# Fitting a helical minibinder to a putative restriction endonuclease domain

How do you cover a surface where hydrophobic side chains lie among acids, amides and exposed backbone? That is the problem posed by this site on a putative restriction endonuclease domain-containing protein from Pseudomonadota. Burying nonpolar surface pays, but polar groups that lose their water need new partners. All structures and binding changes described here are computed, with none measured.

Target sequence: MDGLIYRLGLFRSPFDKLRANGKVLNLMAVTPKRANDTIAMNLIAHVHAHLRGSLCRVHSDEMKVRVQTETDDNFFYPDLHVTCSADDTHEQFNTQPKLIVEILSDATERYDRAEKFHHYRKLTSLDEYVLIAQDTQRVECYRRVEQWDLQLFQQGQAFFFASIDCVVDIGDIYEGVRLGSDD

Starting binder, 92 residues: MTFIENVKSLFKFYLLQLKRVAKHFIKKAARKVKKVLAGEPDEDDKGATVGEVLKDLGKKYKATVKFFIKNSLRALKKVYKEYLDDLKKKNN

Predicted complex (target, then binder):
């Protein structure tokens, strides 16, 4: 779970640290909301059932994704990812995800859309990056075949995880999630 | 990849997606109709006739197809813009 890092009115990355009284505070421990967990479990259940019998495996936010270049080595905990690579055998991380899904929070939304996506695009295996809102039935999708152009999906539509050939109704992603006018 | 290859790739991609979505809605319609006729409708179909179930699914299918068509046109426009930008670079 990537946390939100706050500094004097500017957010530069989730690894920026909040400073208070000369001490460094690590916001990486921010606990996700109930909606995040419910959406993640709905997605994992649908995707896992779909991938049964195939070489692809779905992983939750407890499995890291490593993005390594000649100059950088970064580890991320996406809410969900899928790898179809036999080379992904390390006990603690995968390097060749085909699909990455992030469930948006107010704290990390801008970072997930921009900087984190920039890192994930360095993975030659990655075909699809999906962002799921917590506060409304909205799915944002970036695909390699679409030149990483933004595609929006909303309530009443079916969504297609094209990278793994999996169709889900948008409403099913949000099953058991309370949306809208709660007090 | 050339402009023509990118256009062909997008065309194949959206045709496959449309086929997959059509298959999904057909399977879902068959399952929901069977459950309504058996007196065991899904929660969202409770109290609905077979005709009402199919009409609702038709609306969702149409919305999905409309959105896919819109997305395909936007993706093609982006591929064309990138082609024009590449031509400008070759003139330098």
């Amino acid at each position: 779970m990537d946390g939100l890092i706050y500094r004097l009115g500017l957010f530069r990355s989730p690894f920026d640290k909040l400073r208070a009284n000369g001490k460094v505070l690590n916001l990486m421990a921010v606990t996700p909301k109930r909606a995040n967990d419910t959406i993640a479990m709905n997605l994992i259940a649908h995707v896992h059932a779909h991938l049964r019998g195939s070489l692809c495996r779905v992983h939750s936010d407890e499995m890291k994704v490593r993005v390594q270049t000649e100059t950088d080595d970064n580890f991320f905990y996406p809410d969900l990812h899928v790898t179809c690579s036999a080379d992904d055998t390390h006990e603690q991380f995968n390097t060749q995800p085909k699909l990455i899904v992030e469930i948006l929070s107010d704290a990390t939304e801008r970072y997930d859309r921009a900087e984190k996506f920039h890192h994930y695009r360095k993975l030659t295996s990655l075909d699809e990056y999906v962002l799921i809102a917590q506060d409304t039935q909205r799915v944002e999708c970036y695909r390699r075949v679409e030149q990483w152009d933004l595609q929006l999906f909303q309530q009443g539509q079916a969504f297609f995880f094209a990278s793994i050939d999996c169709v889900v109704d948008i409403g099913d992603i949000y099953e058991g999630v309370r949306l809208g006018s709660d007090d | 990849m050339t402009f023509i290859e990118n256009v062909k790739s997008l065309f194949k991609f959206y045709l496959l997606q449309l086929k997959r979505v059509a298959k999904h809605f057909i399977k879902k319609a068959a399952r929901k109709v069977k459950k309504v006729l058996a007196g065991e409708p899904d929660e969202d179909d409770k109290g609905a006739t077979v005709g009402e179930v199919l009409k609702d699914l038709g609306k969702k299918y149409k919305a999905t197809v409309k959105f896919f068509i819109k997305n395909s046109l936007r993706a093609l426009k982006k591929v064309y813009k990138e082609y024009l930008d590449d031509l400008k670079k070759k003139n330098n």

The binder lays two helices across the target's strands and loops. On helix 1, Leu10, Phe13 and Tyr14 meet the loop around target Glu146, while Gln17, Arg20, His24 and Lys28 follow the strands bearing target Phe160, Asp165, Val167 and Asp169. Helix 2 covers the target from Gln147 to Ala158. Each variant is built on and compared with the baseline, the best design so far.

## 1. Arg20Lys/Lys60Asn/Phe67Trp

Predicted affinity falls with Arg20Lys/Lys60Asn/Phe67Trp. In the baseline, Arg20 forms a salt bridge with target Asp165, Lys60 grazes target Gly156, and Phe67 rests against target Leu152, Phe153 and Gln157. Lysine's shorter reach or tryptophan's bulk could be responsible, but the variant cannot be placed reliably and the effects cannot be separated.

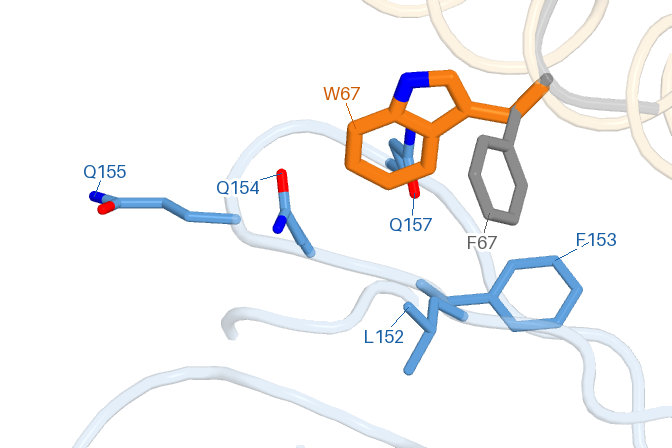
Phe67Trp laid onto the baseline pose, with the old side chain gray, the new one orange, and target residues including Leu152, Phe153 and Gln157 blue. The close-ups each come from a single predicted structure, whose polar contacts are dashed; a bond that most other predictions lack is treated as absent in the text.

## 2. Leu10Asn

The Leu10Asn variant is predicted to bind more weakly. Leucine lies against target Glu146, and no dependable pose emerges with asparagine. Glutamate has a nonpolar stem below its charge, which leucine may cover better than a small amide does. Asparagine is also a poorer helix former.

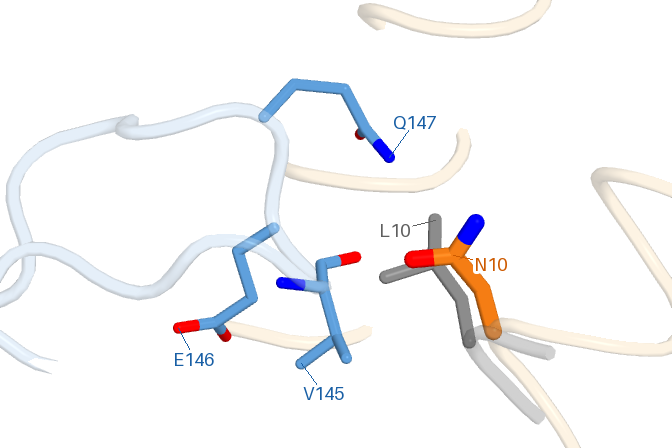
Leu10Asn beside target Val145, Glu146 and Gln147.

## 3. Tyr14Leu/Lys60Arg/Asn71Asp

Tyr14Leu/Lys60Arg/Asn71Asp is predicted to destabilize the complex severely. Baseline Tyr14 hydrogen-bonds to target Glu146, and Asn71 to target Gln151. Arginine keeps the charge at 60, but leucine lacks a hydroxyl and aspartate brings negative charge toward an acidic surface. Either could hurt, although the new geometry is uncertain.

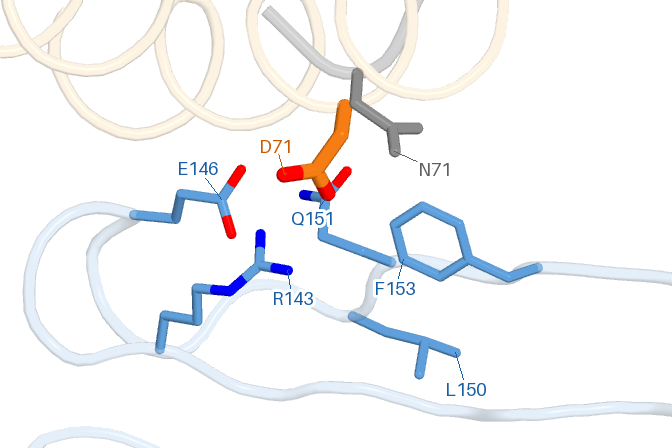
Asn71Asp overlaid on the baseline pose, near target Glu146, Gln151 and Phe153.

## 4. Ser9Asn/Phe13Trp/Phe67Glu

Predicted affinity is about unchanged by Ser9Asn/Phe13Trp/Phe67Glu, so the baseline stays. Binder position 9 loses its faint touch on target Val145. Trp13 keeps phenylalanine's contacts and adds target Phe160, while Glu67 retains only target Phe153. Binder Lys28 also gains a salt bridge to target Asp172. Gains and losses may be cancelling.

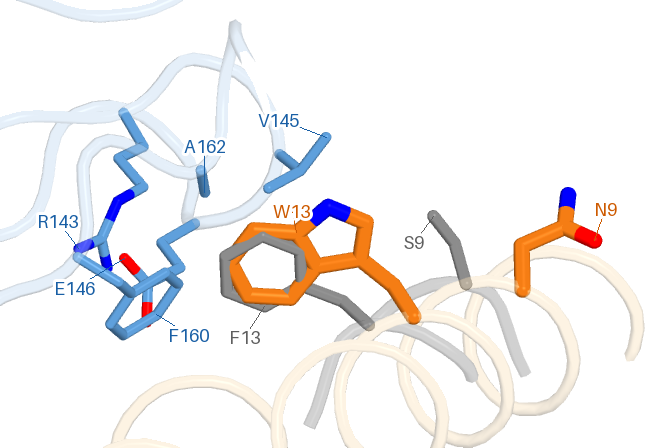
Phe13Trp and Ser9Asn with target Arg143, Val145, Glu146, Phe160 and Ala162.

## 5. Phe13Arg/Phe68His/Lys78Leu

Phe13Arg/Phe68His/Lys78Leu is computed to be strongly unfavorable. Baseline Phe13 nestles among target Arg143, Val145, Glu146 and Ala162, Phe68 skims target Phe153, and Lys78 hydrogen-bonds to the backbone of target Gln147. Placing arginine beside target Arg143 might be costly, but there is no trustworthy model of the variant to confirm it.

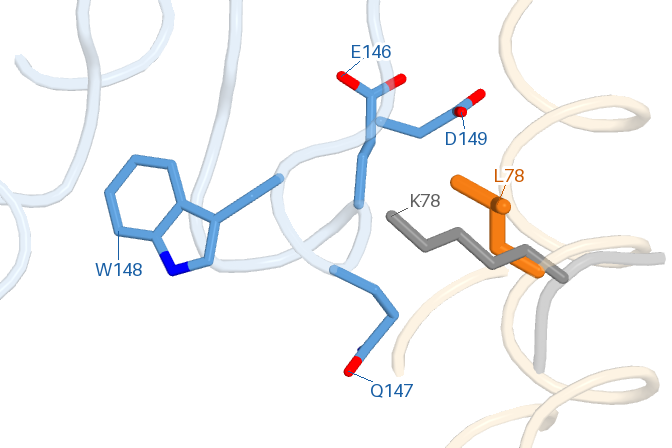
Lys78Leu superimposed on the baseline pose, beside target Gln147, Trp148 and Asp149.

## 6. Lys60Leu

Lys60Leu is predicted to be tolerated, without benefit, and is not kept. Lysine only brushes target Gly156 from helix 2, whereas leucine settles against both Gly156 and Gln157. This loop offers little hydrophobic surface, which may be why closer contact earns nothing.

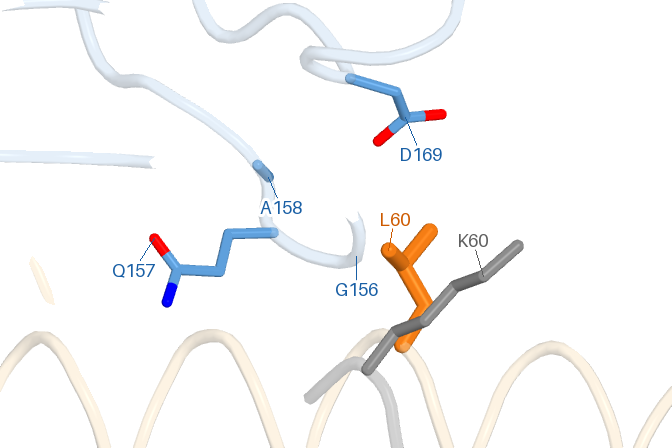
Lys60Leu near target Gly156, Gln157 and Asp169.

## 7. Ala75Thr

With Ala75Thr, predicted affinity rises, and this variant becomes the baseline. Alanine on helix 2 hardly reaches target Asp149. Threonine hydrogen-bonds to target Asp149 and Gln151 and leans on Glu146. Its short, hydroxyl-bearing side chain appears to suit this polar niche well enough to outweigh the lost hydrogen bond between binder Tyr14 and target Glu146.

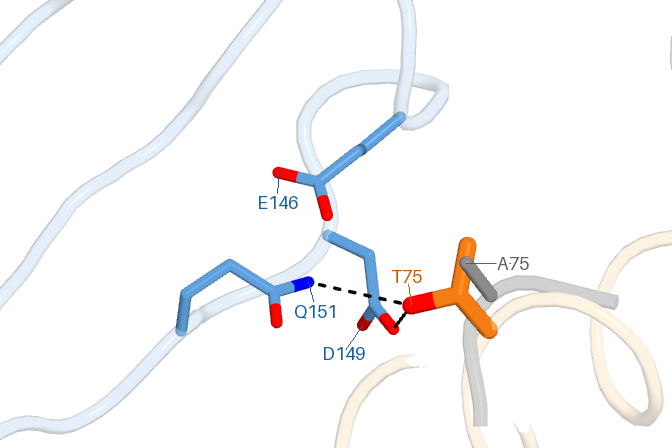
Ala75Thr among target Glu146, Asp149 and Gln151.

## 8. His24Glu

His24Glu is predicted to be damaging. Glutamate still touches target Val167 but loses histidine's hydrogen bond to Asp169, which it probably repels. Binder Phe25 also leaves target Ala158. Hydrogen bonds gained by binder Tyr14 and Asn71, and a salt bridge from Lys60 to target Asp169, do not make up the difference.

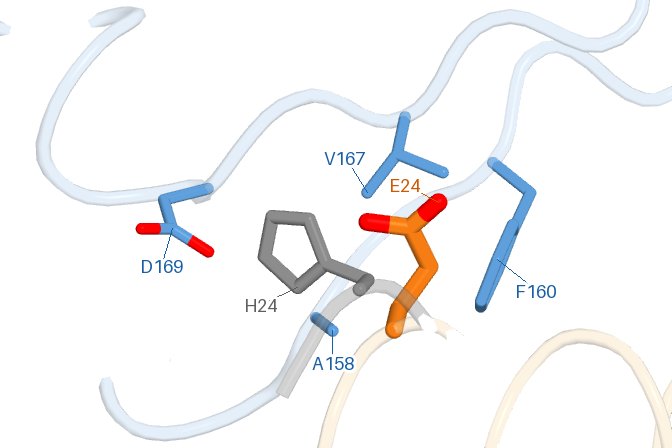
His24Glu with target Ala158, Phe160, Val167 and Asp169.

## 9. Arg20Val

Arg20Val lowers predicted affinity. Valine maintains contact with target Phe160 but loses Asp165, salt bridge included. Arginine seems to do two jobs from helix 1, lying along the aromatic ring and delivering a positive charge to the acid beyond it.

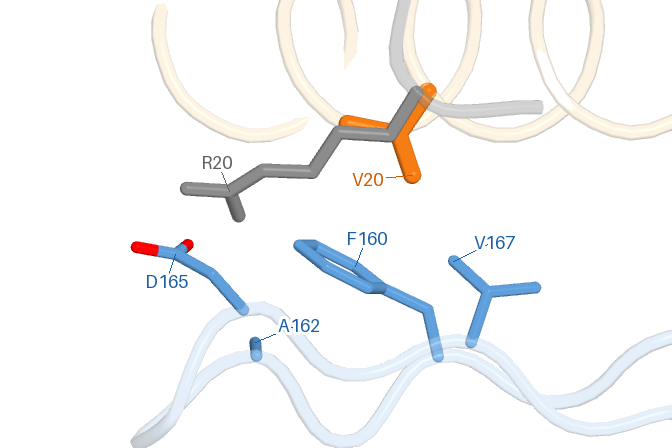
Arg20Val facing target Phe160 and Asp165.

## 10. Arg20Glu/Phe25Tyr/Phe67Arg

Predicted affinity falls steeply for Arg20Glu/Phe25Tyr/Phe67Arg. The original residues touch target Asp165, Ala158 and Phe153, respectively, and their replacements cannot be positioned with confidence. Charge reversal at binder position 20 plausibly turns a salt bridge into repulsion, though the other mutations may contribute.

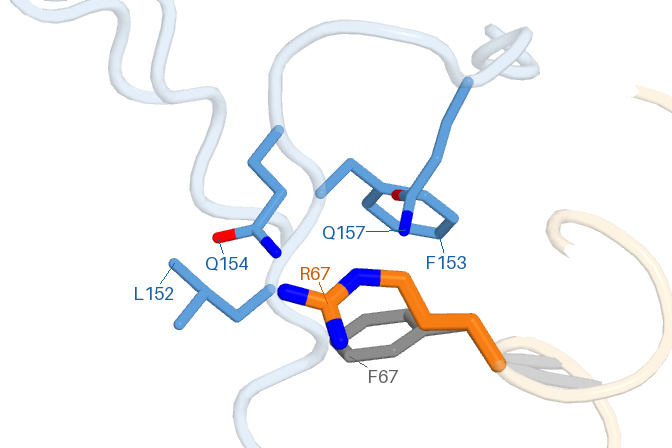
Phe67Arg laid onto the baseline pose, near target Leu152, Phe153 and Gln157.

## 11. Phe67Glu

The variant carrying Phe67Glu alone is predicted to bind far more tightly and becomes the baseline. Glutamate gives up target Leu152, stays against Phe153 and Gln157, and adds a hydrogen bond to Gln157. Its stem apparently supplies enough packing while its tip satisfies the amide. Variant 4 included this mutation without that bond or a net gain, so its companions there, or the absence of binder Thr75, may have masked the benefit.

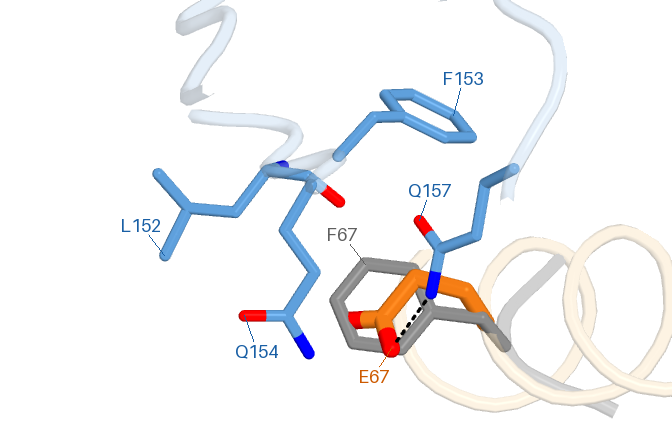
Phe67Glu beside target Leu152, Phe153, Gln154 and Gln157.

## 12. Lys78Leu

On its own, Lys78Leu leaves predicted affinity essentially level and is not carried forward. In this baseline, lysine forms a salt bridge with target Asp149, and leucine preserves the contact without the charge. The ion pair seems dispensable, which suggests that the other mutations drove the loss in variant 5.

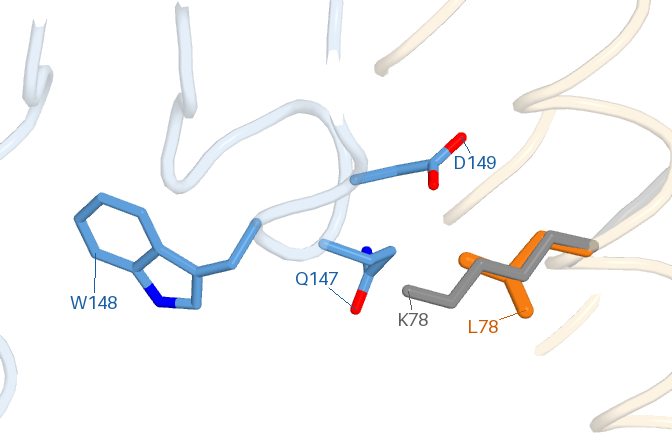
Lys78Leu next to target Gln147, Trp148 and Asp149.

## 13. Asn6Lys/His24Trp

Asn6Lys/His24Trp is predicted to stabilize the complex, and both mutations are kept. Lys6 lies against target Gln147, which asparagine scarcely reached. Trp24 spreads over target Ala158, Val167, Val168 and Asp169, exchanging the hydrogen bond to Asp169 for one to the Val167 backbone. Binder Lys60 gains contact with target Gly156, Gln157 and Asp169, while binder Lys28 loses its packing against Asp169. Broader coverage by the indole is a plausible cause, but neither mutation is tested alone.

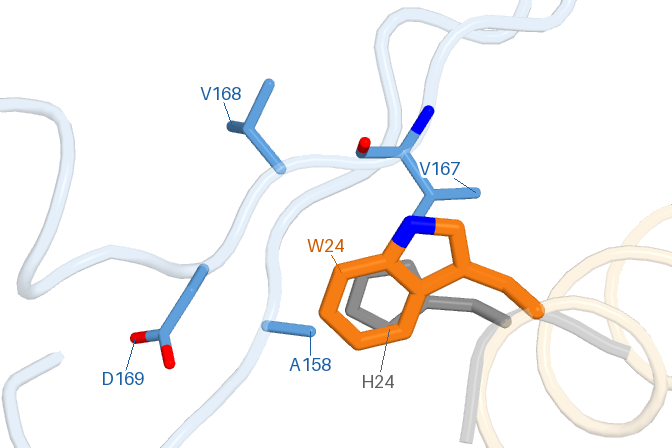
His24Trp with target Ala158, Val167, Val168 and Asp169.

## 14. Arg74Lys

Arg74Lys is computed to be neutral, so arginine stays. Both side chains hydrogen-bond from helix 2 to the backbone of target Leu150, and lysine adds a salt bridge to Asp149. As at binder position 78, pairing with this acid brings little, perhaps because water competes well for it.

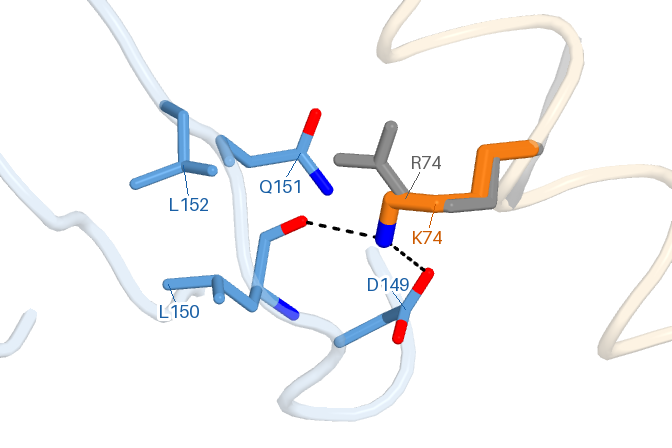
Arg74Lys near target Asp149, Leu150 and Gln151.

## 15. Glu67Asn

Predicted affinity holds steady with Glu67Asn, and the baseline keeps glutamate. Asparagine preserves the hydrogen bond to target Gln157 and adds one to the Leu152 backbone, while binder residues 67 and 68 both lose contact with target Phe153. Hydrogen bonding therefore seems more important here than negative charge.

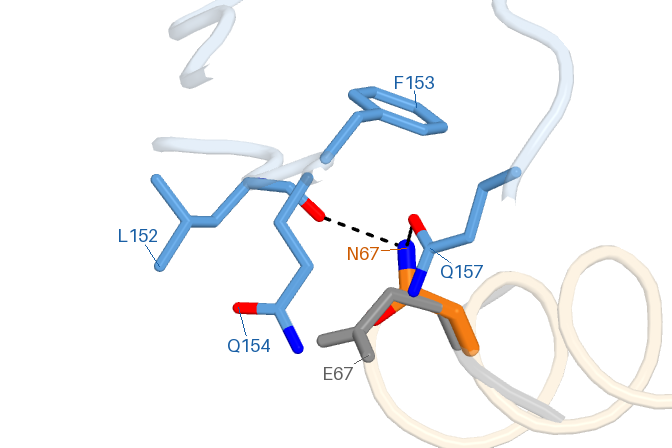
Glu67Asn alongside target Leu152, Phe153 and Gln157.

## 16. Ala63Ser

Ala63Ser is predicted to be tolerated but no better, and is not adopted. Alanine on helix 2 sits at the fringe of target Gly156 and Gln157, and serine forms a hydrogen bond to Gln157. That bond may only repay the cost of desolvating the hydroxyl and losing a good helix former.

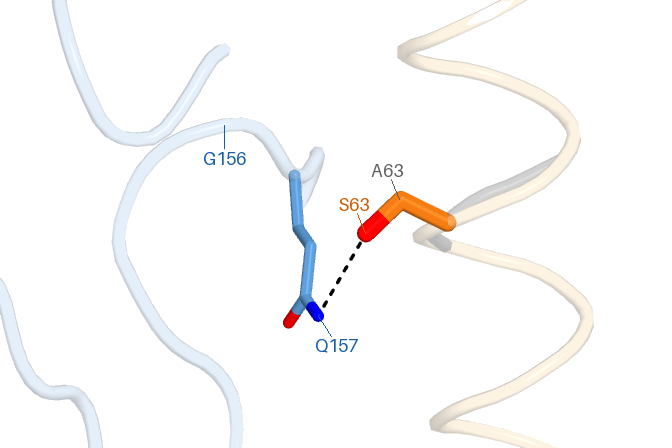
Ala63Ser beside target Gly156 and Gln157.

## 17. Phe13Leu/Trp24Tyr/Phe68Ile

Phe13Leu/Trp24Tyr/Phe68Ile is predicted to be advantageous and is carried forward. Leu13 keeps target Val145 and Glu146 but releases Arg143 and Ala162. Tyr24 packs only against target Val167 and shifts its backbone hydrogen bond to Asp169. Ile68 holds target Phe153 but leaves Phe160.

Elsewhere, binder Leu10 gains target Val145 and binder Leu16 gains target Phe160, while Lys60 loses packing against target Gln157 and Asp169. Smaller side chains may let helix 1 settle differently, but no single mutation can be credited.

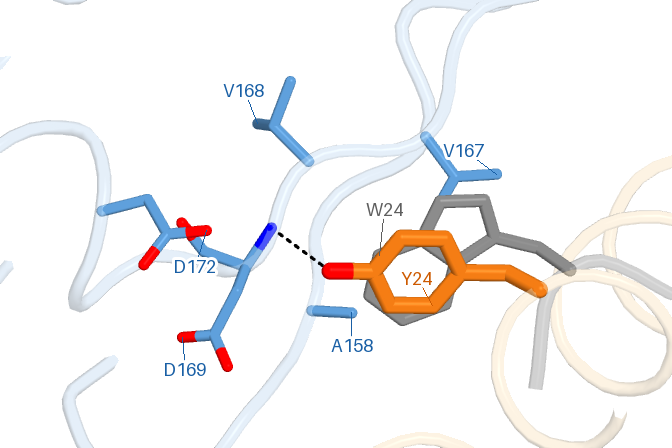
Trp24Tyr with target Ala158, Val167, Asp169 and Asp172.

## The resulting design and what the target wants

Variant 17 is the best overall and is predicted to bind far more tightly than the start. It carries Asn6Lys/Phe13Leu/His24Tyr/Phe67Glu/Phe68Ile/Ala75Thr, and its interface is modelled with confidence.

Final sequence: MTFIEKVKSLFKLYLLQLKRVAKYFIKKAARKVKKVLAGEPDEDDKGATVGEVLKDLGKKYKATVKEIIKNSLRTLKKVYKEYLDDLKKKNN

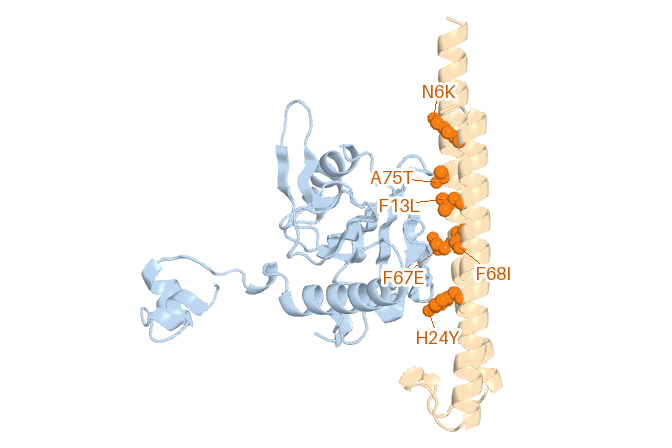
The final complex, with the target pale blue, the binder pale orange, and side chains that differ from the start as orange spheres.

On helix 2, the predictions favor well-placed polar groups. The clearest cases are glutamate or asparagine at 67, bonding to target Gln157, and threonine at 75, linking target Asp149 and Gln151. Binder Thr64, Asn71 and Arg74 hydrogen-bond to the target backbone, and nonpolar Ile68 covers target Phe153. The single substitutions at binder positions 60, 63, 74 and 78 make little difference.

On helix 1, they favor nonpolar side chains at 10 and 13 against target Val145 and Glu146, and arginine at 20 spanning target Phe160 and Asp165. At 24, the best variants have an aromatic residue that covers target Val167 and hydrogen-bonds to nearby backbone, though that evidence comes from combined mutations. The predictions argue against a small amide at binder position 10, removing the positive charge at 20, and placing an acid at 24 opposite target Asp169.